Side-chain changes in a minibinder against the amidase LytC

The chemical problem at this site is to cover a surface that is partly greasy and partly polar. Leucine, valine, proline and tyrosine side chains lie among glycine-containing loops, whose backbone groups need hydrogen-bond partners when water is displaced. The target is the cell-wall enzyme N-acetylmuramoyl-L-alanine amidase LytC, possibly a single domain of it, and the binder has 68 residues. All structures and effects here come from computation, and none from experiment.

Target sequence: MKVFLNPGHAPNGNPDPGAVNGETGLRECDVALAVGESAESYLNAAGVETELLQSDSLYDICEAANSSDADIFVSIHCNAAEAEEANGTETWACAGSYRGSVLASCIQSQLVDALDITDRGVKIATPGVNGLYVLTNTDMPAVLVELAFITNPGDEEILANAQDAMARAVARGVTDYEQLILGGK

Starting binder: MYFLIIDGKEYKASVIPNGDSYRAFDGNRYVTIAKPLDDGTFEVTLPDIVQLEDHTEIEPESVRLEER

In silico complex, binder last:
């Protein structure tokens, strides 16, 4: 199996670091890249082939994924909100993608189990309503992971200090998905 | 290159073809659907509410799409 990993936003935050915690300076792009690269290492150690791209161009990301022979696409992000109380982990899949929904459930379950974090559940992005670009424009089962809220003090501490646990959870969710799909025939 | 103009403010836009139209996005966030017209402009559906990439939520009074 081959996985295309997309750490969100731009390399080195140029021009887009994503969300930034105003008190600590933690940047979404740095967390996403660290978790993505660590997840890649765990997946490769488990015999799963990977390709990883962080880019400011969502078009280039989707074009690379669609040309890569990847079986699944996983985008990695941090959430944010004006209300600092918002917290938890959620994983998005595209409406009409059964395999995308199974993949999202596998990753979400592993993140909740690993982090003792609020389970916001699997969310569905519907093209033309609440669509997400990278889920709409990729040709394989695809998910977008919102690891935790970078604007919440408790979640920010997890994003800063538990990146290895998050990466292992993402990798385990992918391998759980592989076993379900191969077992389901 | 595409730009969304929402209540007079410009946002760099990404588009995905959808039939004779384009889905237009602010970053990852879907904003509207736009149909290219023969004169090079776009007929744009005004959404009731939009969540933008910066996590703000607005009820726009005007939306346009421009190719530049």
């Amino acid at each position: 199996m081959k996985v295309f990993l997309n750490p969100g936003h731009a390399p080195n935050g140029n021009p887009d670091p994503g969300a930034v915690n105003g008190e600590t300076g933690l940047r979404e792009c740095d967390v996403a890249l660290a978790v993505g690269e660590s997840a890649e290492s765990y997946l490769n150690a488990a015999g799963v082939e990977t390709e990883l791209l962080q880019s400011d161009s969502l078009y280039d990301i989707c074009e690379a994924a669609n040309s890569s022979d990847a079986d699944i696409f996983v985008s990695i992000h941090c959430n944010a909100a004006e209300a600092e109380e918002a917290n938890g982990t959620e994983t998005w899949a595209c409406a009409g993608s059964y395999r995308g929904s199974v993949l999202a459930s596998c990753i979400q379950s592993q993140l909740v189990d690993a982090l003792d974090i609020t389970d916001r559940g699997v969310k569905i992005a519907t093209p033309g309503v609440n669509g997400l670009y990278v889920l709409t424009n990729t040709d394989m089962p695809a998910v977008l992971v919102e690891l935790a809220f970078i604007t919440n003090p408790g979640d920010e501490e997890i994003l800063a200090n538990a990146q290895d646990a998050m990466a292992r959870a993402v990798a385990r969710g992918v391998t759980d998905y592989e076993q379900l799909i191969l077992g389901g025939k | 290159m595409y730009f969304l103009i929402i209540d007079g403010k410009e946002y760099k836009a990404s588009v995905i073809p959808n039939g004779d139209s384009y889905r237009a996005f602010d970053g990852n966030r879907y904003v509207t659907i736009a149909k290219p017209l023969d004169d090079g402009t776009f007929e744009v559906t005004l959404p009731d509410i939009v969540q933008l990439e910066d996590h703000t939520e607005i009820e726009p009074e005007s939306v346009r799409l421009e190719e530049r």

In the starting model, binder Ser14, Ile16 and Phe25 gather around target Tyr133. Binder Asn28 and Tyr30 hydrogen-bond to the neighboring target backbone, Arg23 rests on target Pro127, and His55 meets target Ala80. This design is the current lead, and each step is compared with the lead of the moment. All changes are in the binder.

Step 1. Val15→Ile + Ile16→Phe + Arg23→Met is predicted to diminish binding greatly. In the lead, Val15 only grazes target Tyr133, Ile16 fits against Tyr133, Thr136 and Asn137, and Arg23 lies on Pro127. The variant has no dependable docked position, so its contacts cannot be read. A phenyl ring may be too bulky for position 16, but the three changes cannot be separated.

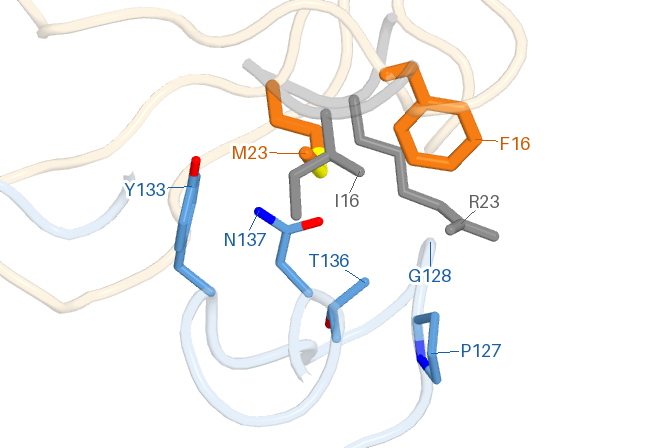
Ile16→Phe and Arg23→Met drawn on the starting pose near target Pro127, Tyr133, Thr136 and Asn137, with old side chains gray, new ones orange and target residues blue. In every panel, a dashed line is a polar contact in that particular model; the description keeps to bonds found in a majority of the models.

Step 2. Tyr30→Leu is computed to be highly unfavorable. Tyr30, on strand 5, covers target Gly128, Val129 and Gly131 and shares a main-chain hydrogen bond with Gly131. With leucine, the complex is no longer reliably modelled. Leucine could make the same main-chain bond, so the loss probably lies in the side chain: a flat ring can lie along a glycine-rich loop in a way that a shorter, branched group cannot.

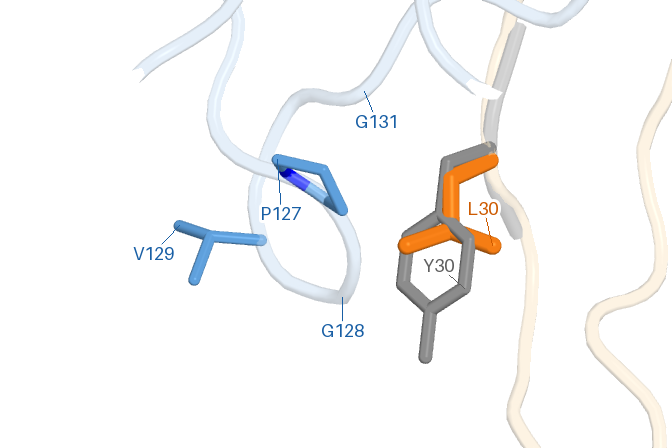
Tyr30→Leu beside target Gly128, Val129 and Gly131.

Step 3. Ile16→Leu is strongly disfavored by the calculation. The strand 3 isoleucine touches target Tyr133, Thr136 and Asn137, whereas its isomer leaves the binder without a credible placement. Since size and hydrophobicity hardly change, shape is the likely cause. Isoleucine branches at the β-carbon, which suits a strand and puts bulk close to the backbone.

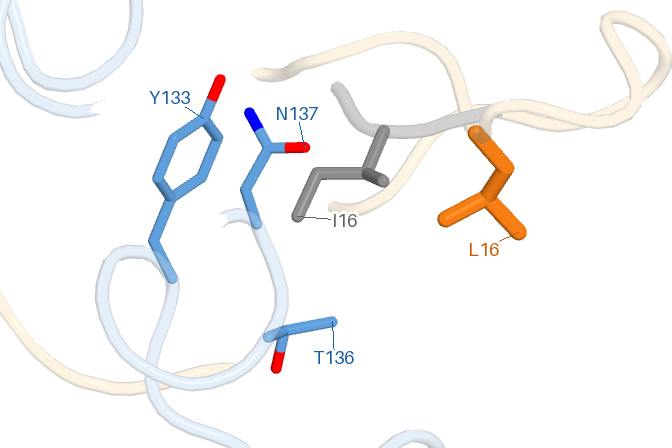
Ile16→Leu with target Tyr133, Thr136 and Asn137.

Step 4. The variant Val15→Ile + Gly27→Phe + Glu53→Asn is predicted to bind much worse. All three original residues sit at the fringe of the interface, Val15 by target Tyr133, Gly27 by Leu58 and Tyr133, and Glu53 by His9. No trustworthy complex emerges afterward. Such light contacts explain little, though a large ring at loop position 27 could crowd the target or distort the turn.

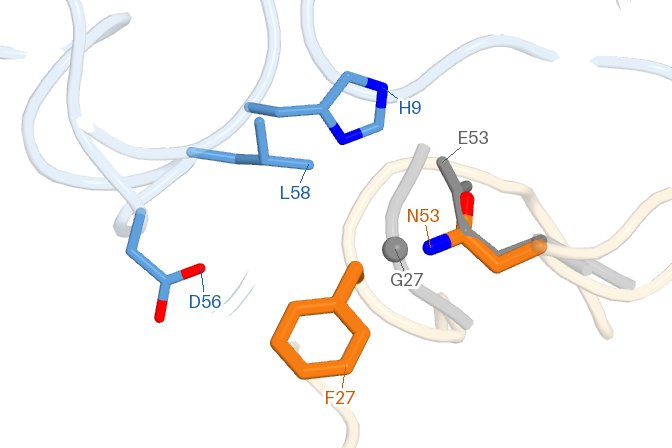
Gly27→Phe and Glu53→Asn near target His9, Asp56 and Leu58.

Step 5. Arg23→Gly + Phe25→Met + His55→Tyr is computed to be very unfavorable, and the binding mode becomes uncertain. The changes remove the side chain on target Pro127, the strand 4 ring against Leu132 and Tyr133, and the imidazole that hydrogen-bonds to the Ala80 backbone. Glycine is also a poor strand former. Any of these could account for the result.

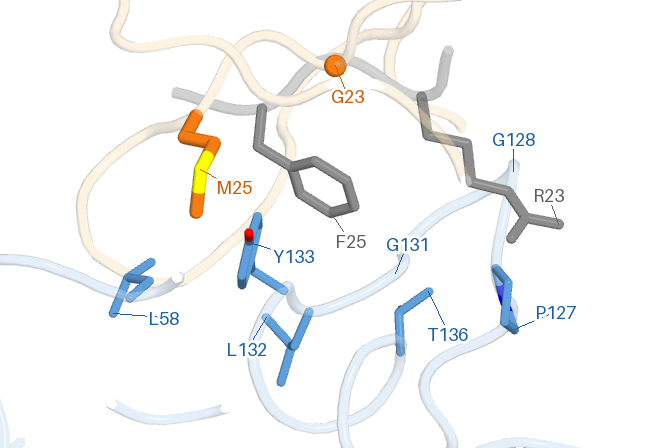
Phe25→Met and Arg23→Gly with target Pro127, Leu132 and Tyr133.

Step 6. Ile58→Val is predicted to boost binding, and the variant becomes the current lead. Neither residue at this strand 8 position keeps in contact with the target, so the interface offers no explanation. Valine preserves β-branching with one carbon fewer and may act through the binder's own fold.

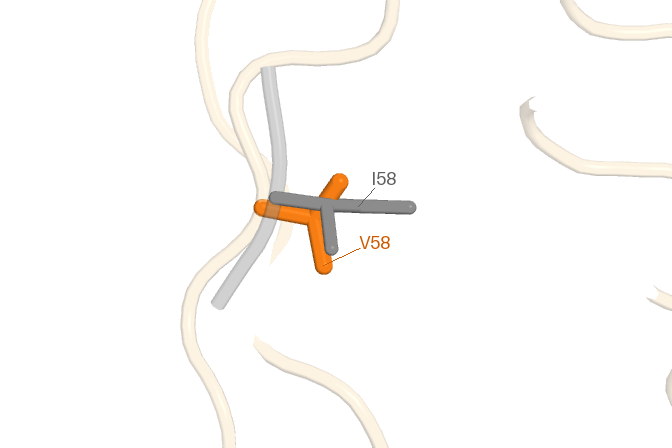
Ile58→Val, with no target residue near enough to draw.

Step 7. Arg64→Ser is disfavored by the calculation, and the lead keeps its arginine. Position 64, on strand 9, has no lasting target contact before or after. Losing a long, positive side chain could alter the binder's stability or overall charge, but the contacts do not say.

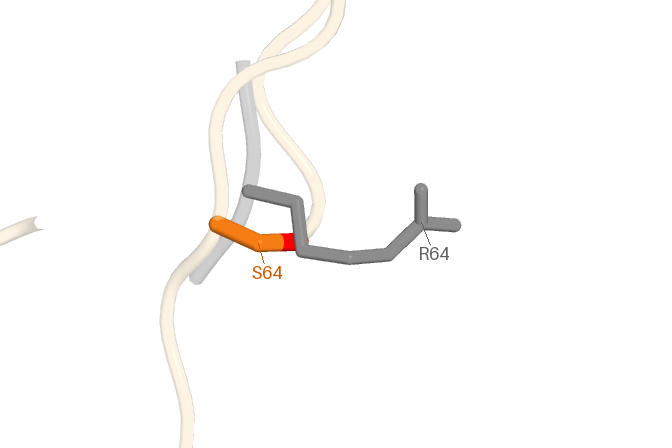
Arg64→Ser, with no target residue within drawing range.

Step 8. Ile16→Met + Arg23→Ile + Tyr30→Leu is predicted to diminish binding sharply. The lead's contacts from these positions, to target Tyr133, Pro127 and the Gly128 loop among others, give way to an unresolved arrangement. Tyr30→Leu was damaging alone in step 2 and may be sufficient here, so little is learned about the other two changes.

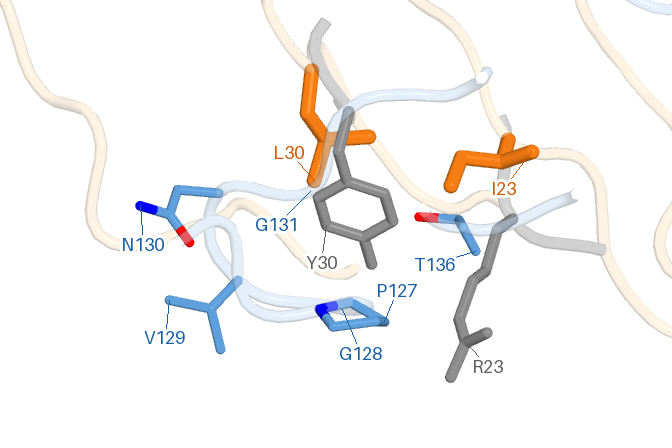
Tyr30→Leu and Arg23→Ile along target Pro127, Gly128, Val129 and Gly131.

Step 9. The calculation heavily disfavors Phe25→Leu + Asn28→Ile + Arg29→Lys and finds no convincing way to dock it. In the lead, Phe25 meets target Leu132 and Tyr133, while Arg29 brushes Gly131, Leu132 and Glu146. Loop residue Asn28 nestles against Leu58 and Val134, makes a main-chain hydrogen bond with Tyr133, and also bonds to the backbone of Tyr133 and Val134. Isoleucine has no amide to serve those backbone groups, a plausible cost, although it is not tested alone.

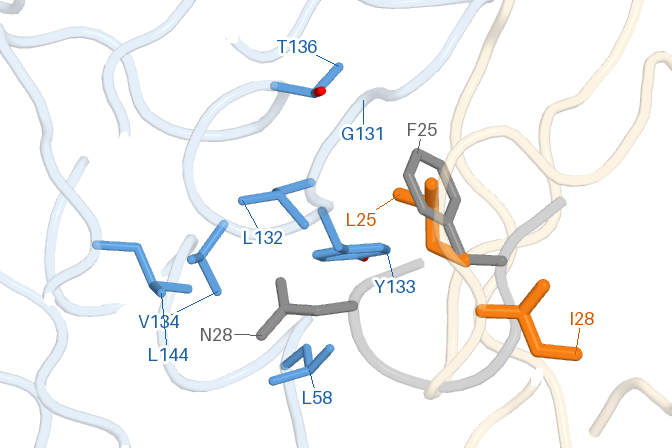
Asn28→Ile and Phe25→Leu among target Leu58, Leu132, Tyr133 and Val134.

Step 10. With Arg23→Leu + Gly27→Met, the design is predicted to bind far worse. Arg23 had rested on target Pro127, and Gly27 had skimmed Leu58 and Tyr133. Greasier side chains might seem to suit such neighbors, yet the variant cannot be placed with any assurance. Bulk at position 27 or lost polarity at position 23 could be responsible.

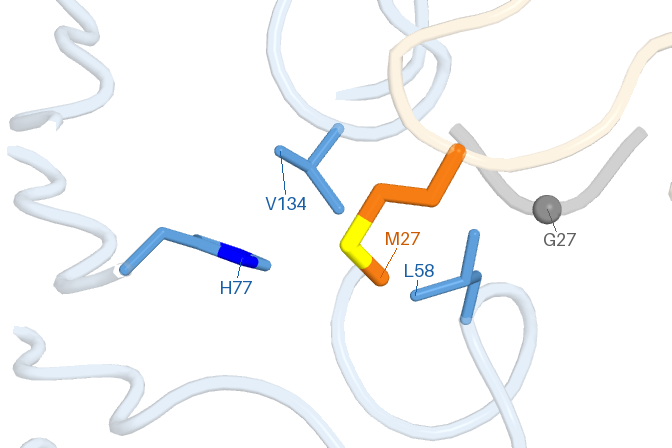
Gly27→Met near target Leu58, His77 and Val134.

Step 11. Arg23→Lys + Phe25→Trp + Tyr30→Pro is computed to be severely unfavorable, with no well-defined complex. Lysine keeps the charge beside target Pro127, while tryptophan enlarges the ring against Leu132 and Tyr133. Proline is the most obvious suspect: it removes the ring covering the target loop and, lacking a backbone NH, tends to break the strand that pairs with Gly131.

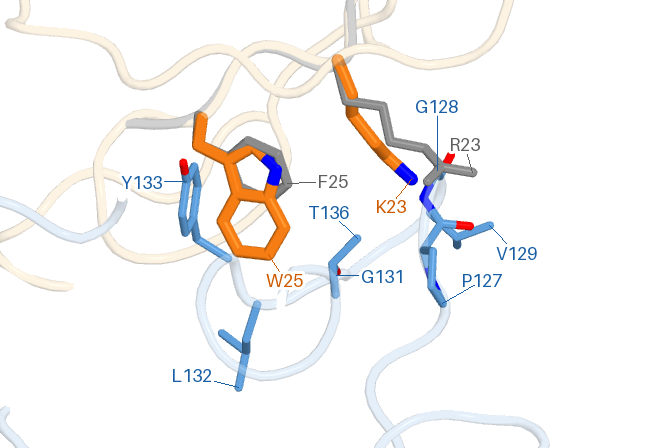
Phe25→Trp and Arg23→Lys with target Pro127, Leu132 and Tyr133.

Step 12. Phe25→Thr + Glu53→Leu is predicted to diminish binding by a wide margin, and the model settles on no reliable orientation. Glu53 is only marginally in touch with target His9, but Phe25 leans directly on Leu132 and Tyr133. A small, polar threonine would probably leave that hydrophobic patch poorly covered. Every replacement of Phe25 so far has fared badly, though always in company.

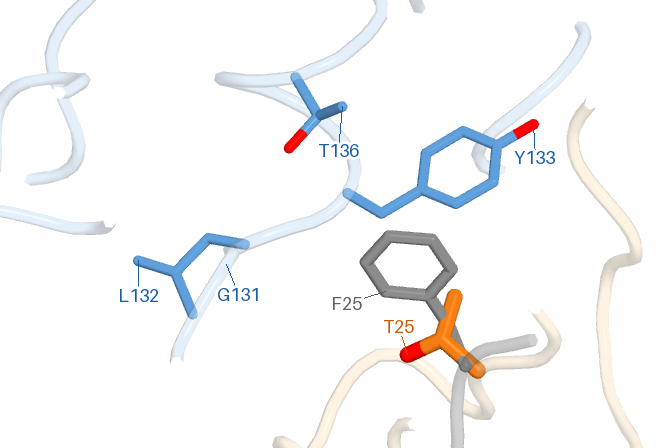
Phe25→Thr facing target Gly131, Leu132 and Tyr133.

Step 13. Lys9→Glu + Ile33→Thr is favored by the calculation, and both changes join Val58 in the current lead. The first reverses a charge on strand 2, and the second makes strand 5 more polar while keeping β-branching. Neither position holds a persistent target contact in either design, so the gain is unexplained and belongs to the pair.

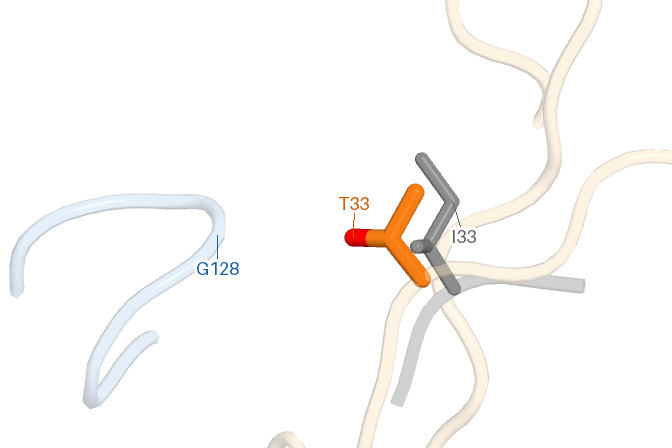
Ile33→Thr with target Gly128.

Step 14. The Ile16→Met + Arg29→Ala variant is predicted to bind a great deal worse, and its position on the target is indeterminate. Ile16 had fitted against target Tyr133, Thr136 and Asn137, and Arg29 had lightly touched Gly131, Leu132 and Glu146. Flexible, unbranched methionine may miss the shape preference suggested by step 3. Losing a positive charge near Glu146 could also contribute.

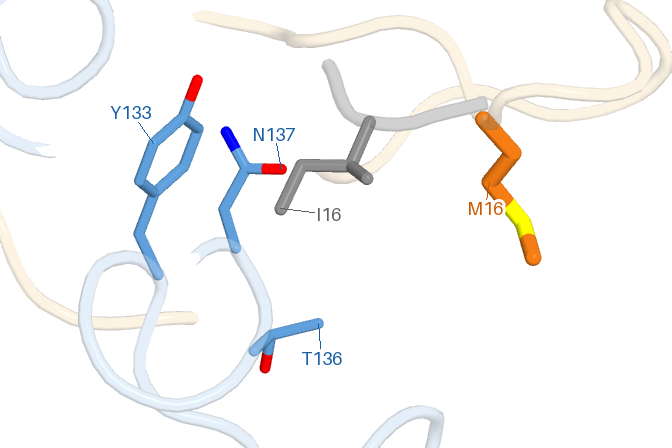
Ile16→Met against target Tyr133, Thr136 and Asn137.

Step 15. Gly27→His + Arg29→Ile + Thr56→Arg is strongly disfavored by the calculation. The original residues make only glancing contacts, Gly27 with target Leu58 and Tyr133, Arg29 around Leu132 and Glu146, and Thr56 with Glu82. An arginine near Glu82 might offer a salt bridge, but no dependable structure is obtained. Two of the changes flank binder Asn28 and could disturb its hydrogen bonds.

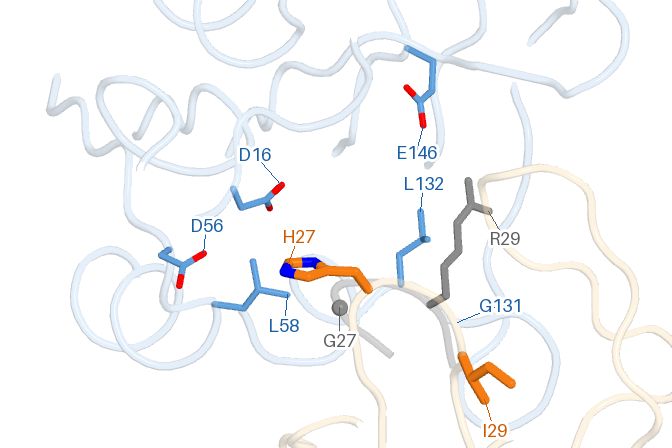
Gly27→His and Arg29→Ile near target Leu58, Leu132 and Glu146.

Step 16. Asn28→Leu + Glu53→Ser + His55→Tyr is computed to be deeply unfavorable, leaving the docking in doubt. In the lead, Asn28 bonds to the backbone of target Tyr133 and Val134, Glu53 grazes His9, and His55 lies on Asn79 and Ala80, bonding to the latter's backbone. Leucine resembles asparagine in outline but has no polar side-chain atoms. As in step 9, a need for the amide is a reasonable inference that the accompanying changes leave unproven.

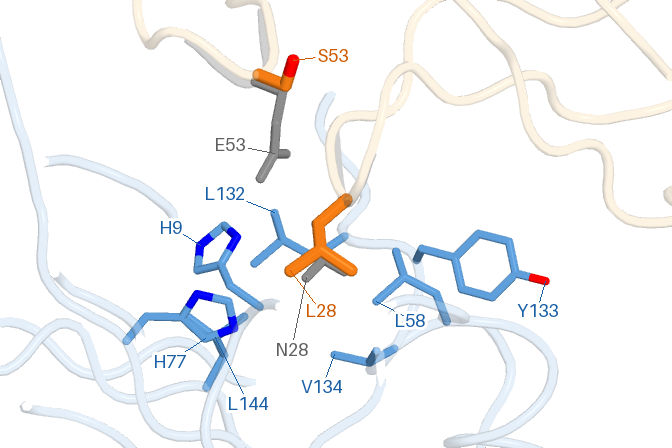
Asn28→Leu and Glu53→Ser with target His9, Leu58, Tyr133 and Val134.

Step 17. Arg23→Gln + Asp26→Leu + Gly27→Ser is predicted to boost binding and becomes the current lead. Where Arg23 rested on target Pro127, Gln23 just reaches Pro127, Gly128 and Thr136. Position 26 stays out of regular contact, and Ser27 brushes His9 and Leu58 in place of Leu58 and Tyr133. Elsewhere, binder Lys12 gains a salt bridge to target Asp56, and His55 gains contact with Ala81 while losing its hydrogen bond to Ala80. These shifts suggest a small resettling of the binder, which cannot be assigned to one change.

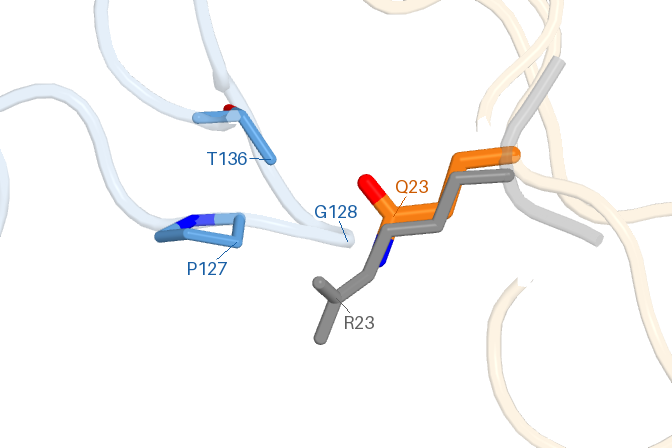
Arg23→Gln beside target Pro127, Gly128 and Thr136.

The best design overall is the lead after step 17, carrying Lys9→Glu + Arg23→Gln + Asp26→Leu + Gly27→Ser + Ile33→Thr + Ile58→Val. It is predicted to bind far better than the start, and its interface is modelled with confidence. Its Tyr30 also hydrogen-bonds to the backbone of target Gly128.

Final binder: MYFLIIDGEEYKASVIPNGDSYQAFLSNRYVTTAKPLDDGTFEVTLPDIVQLEDHTEVEPESVRLEER

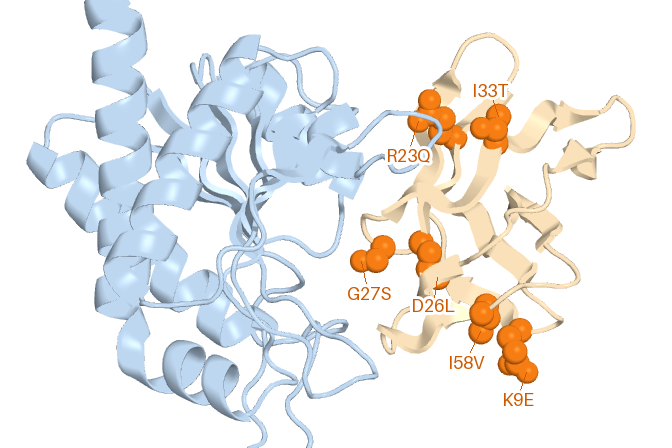
The final complex, with the target pale blue, the binder pale orange and side chains that differ from the start as orange spheres.

The predictions favor a binder that fits closely along the target stretch from Gly128 to Asn137. The clearest preferences, each from a single change, are for β-branched isoleucine at binder position 16, against target Tyr133, Thr136 and Asn137, and for tyrosine at 30, over the glycine-rich loop. Leucine substitutes for neither. Combined changes also point to keeping Phe25 on target Leu132 and Tyr133, and the Asn28 amide at the backbone of Tyr133 and Val134. Binder Ser14 on target Tyr133, His55 on Ala80 and Ala81, and Lys12 paired with Asp56 complete the modelled interface.

At the rim, the calculations accept polar glutamine at binder position 23 and small serine at 27, alongside Leu26. They argue against proline at 30 and, with the caution due to combined changes, against bulky residues at 27, hydrophobic ones at 28 and replacing Arg29. Away from the target, they favor keeping Arg64 and adopting Val58 and the Glu9 and Thr33 pair. The predicted gains come from leaving the central side chains intact and adjusting those around and behind them.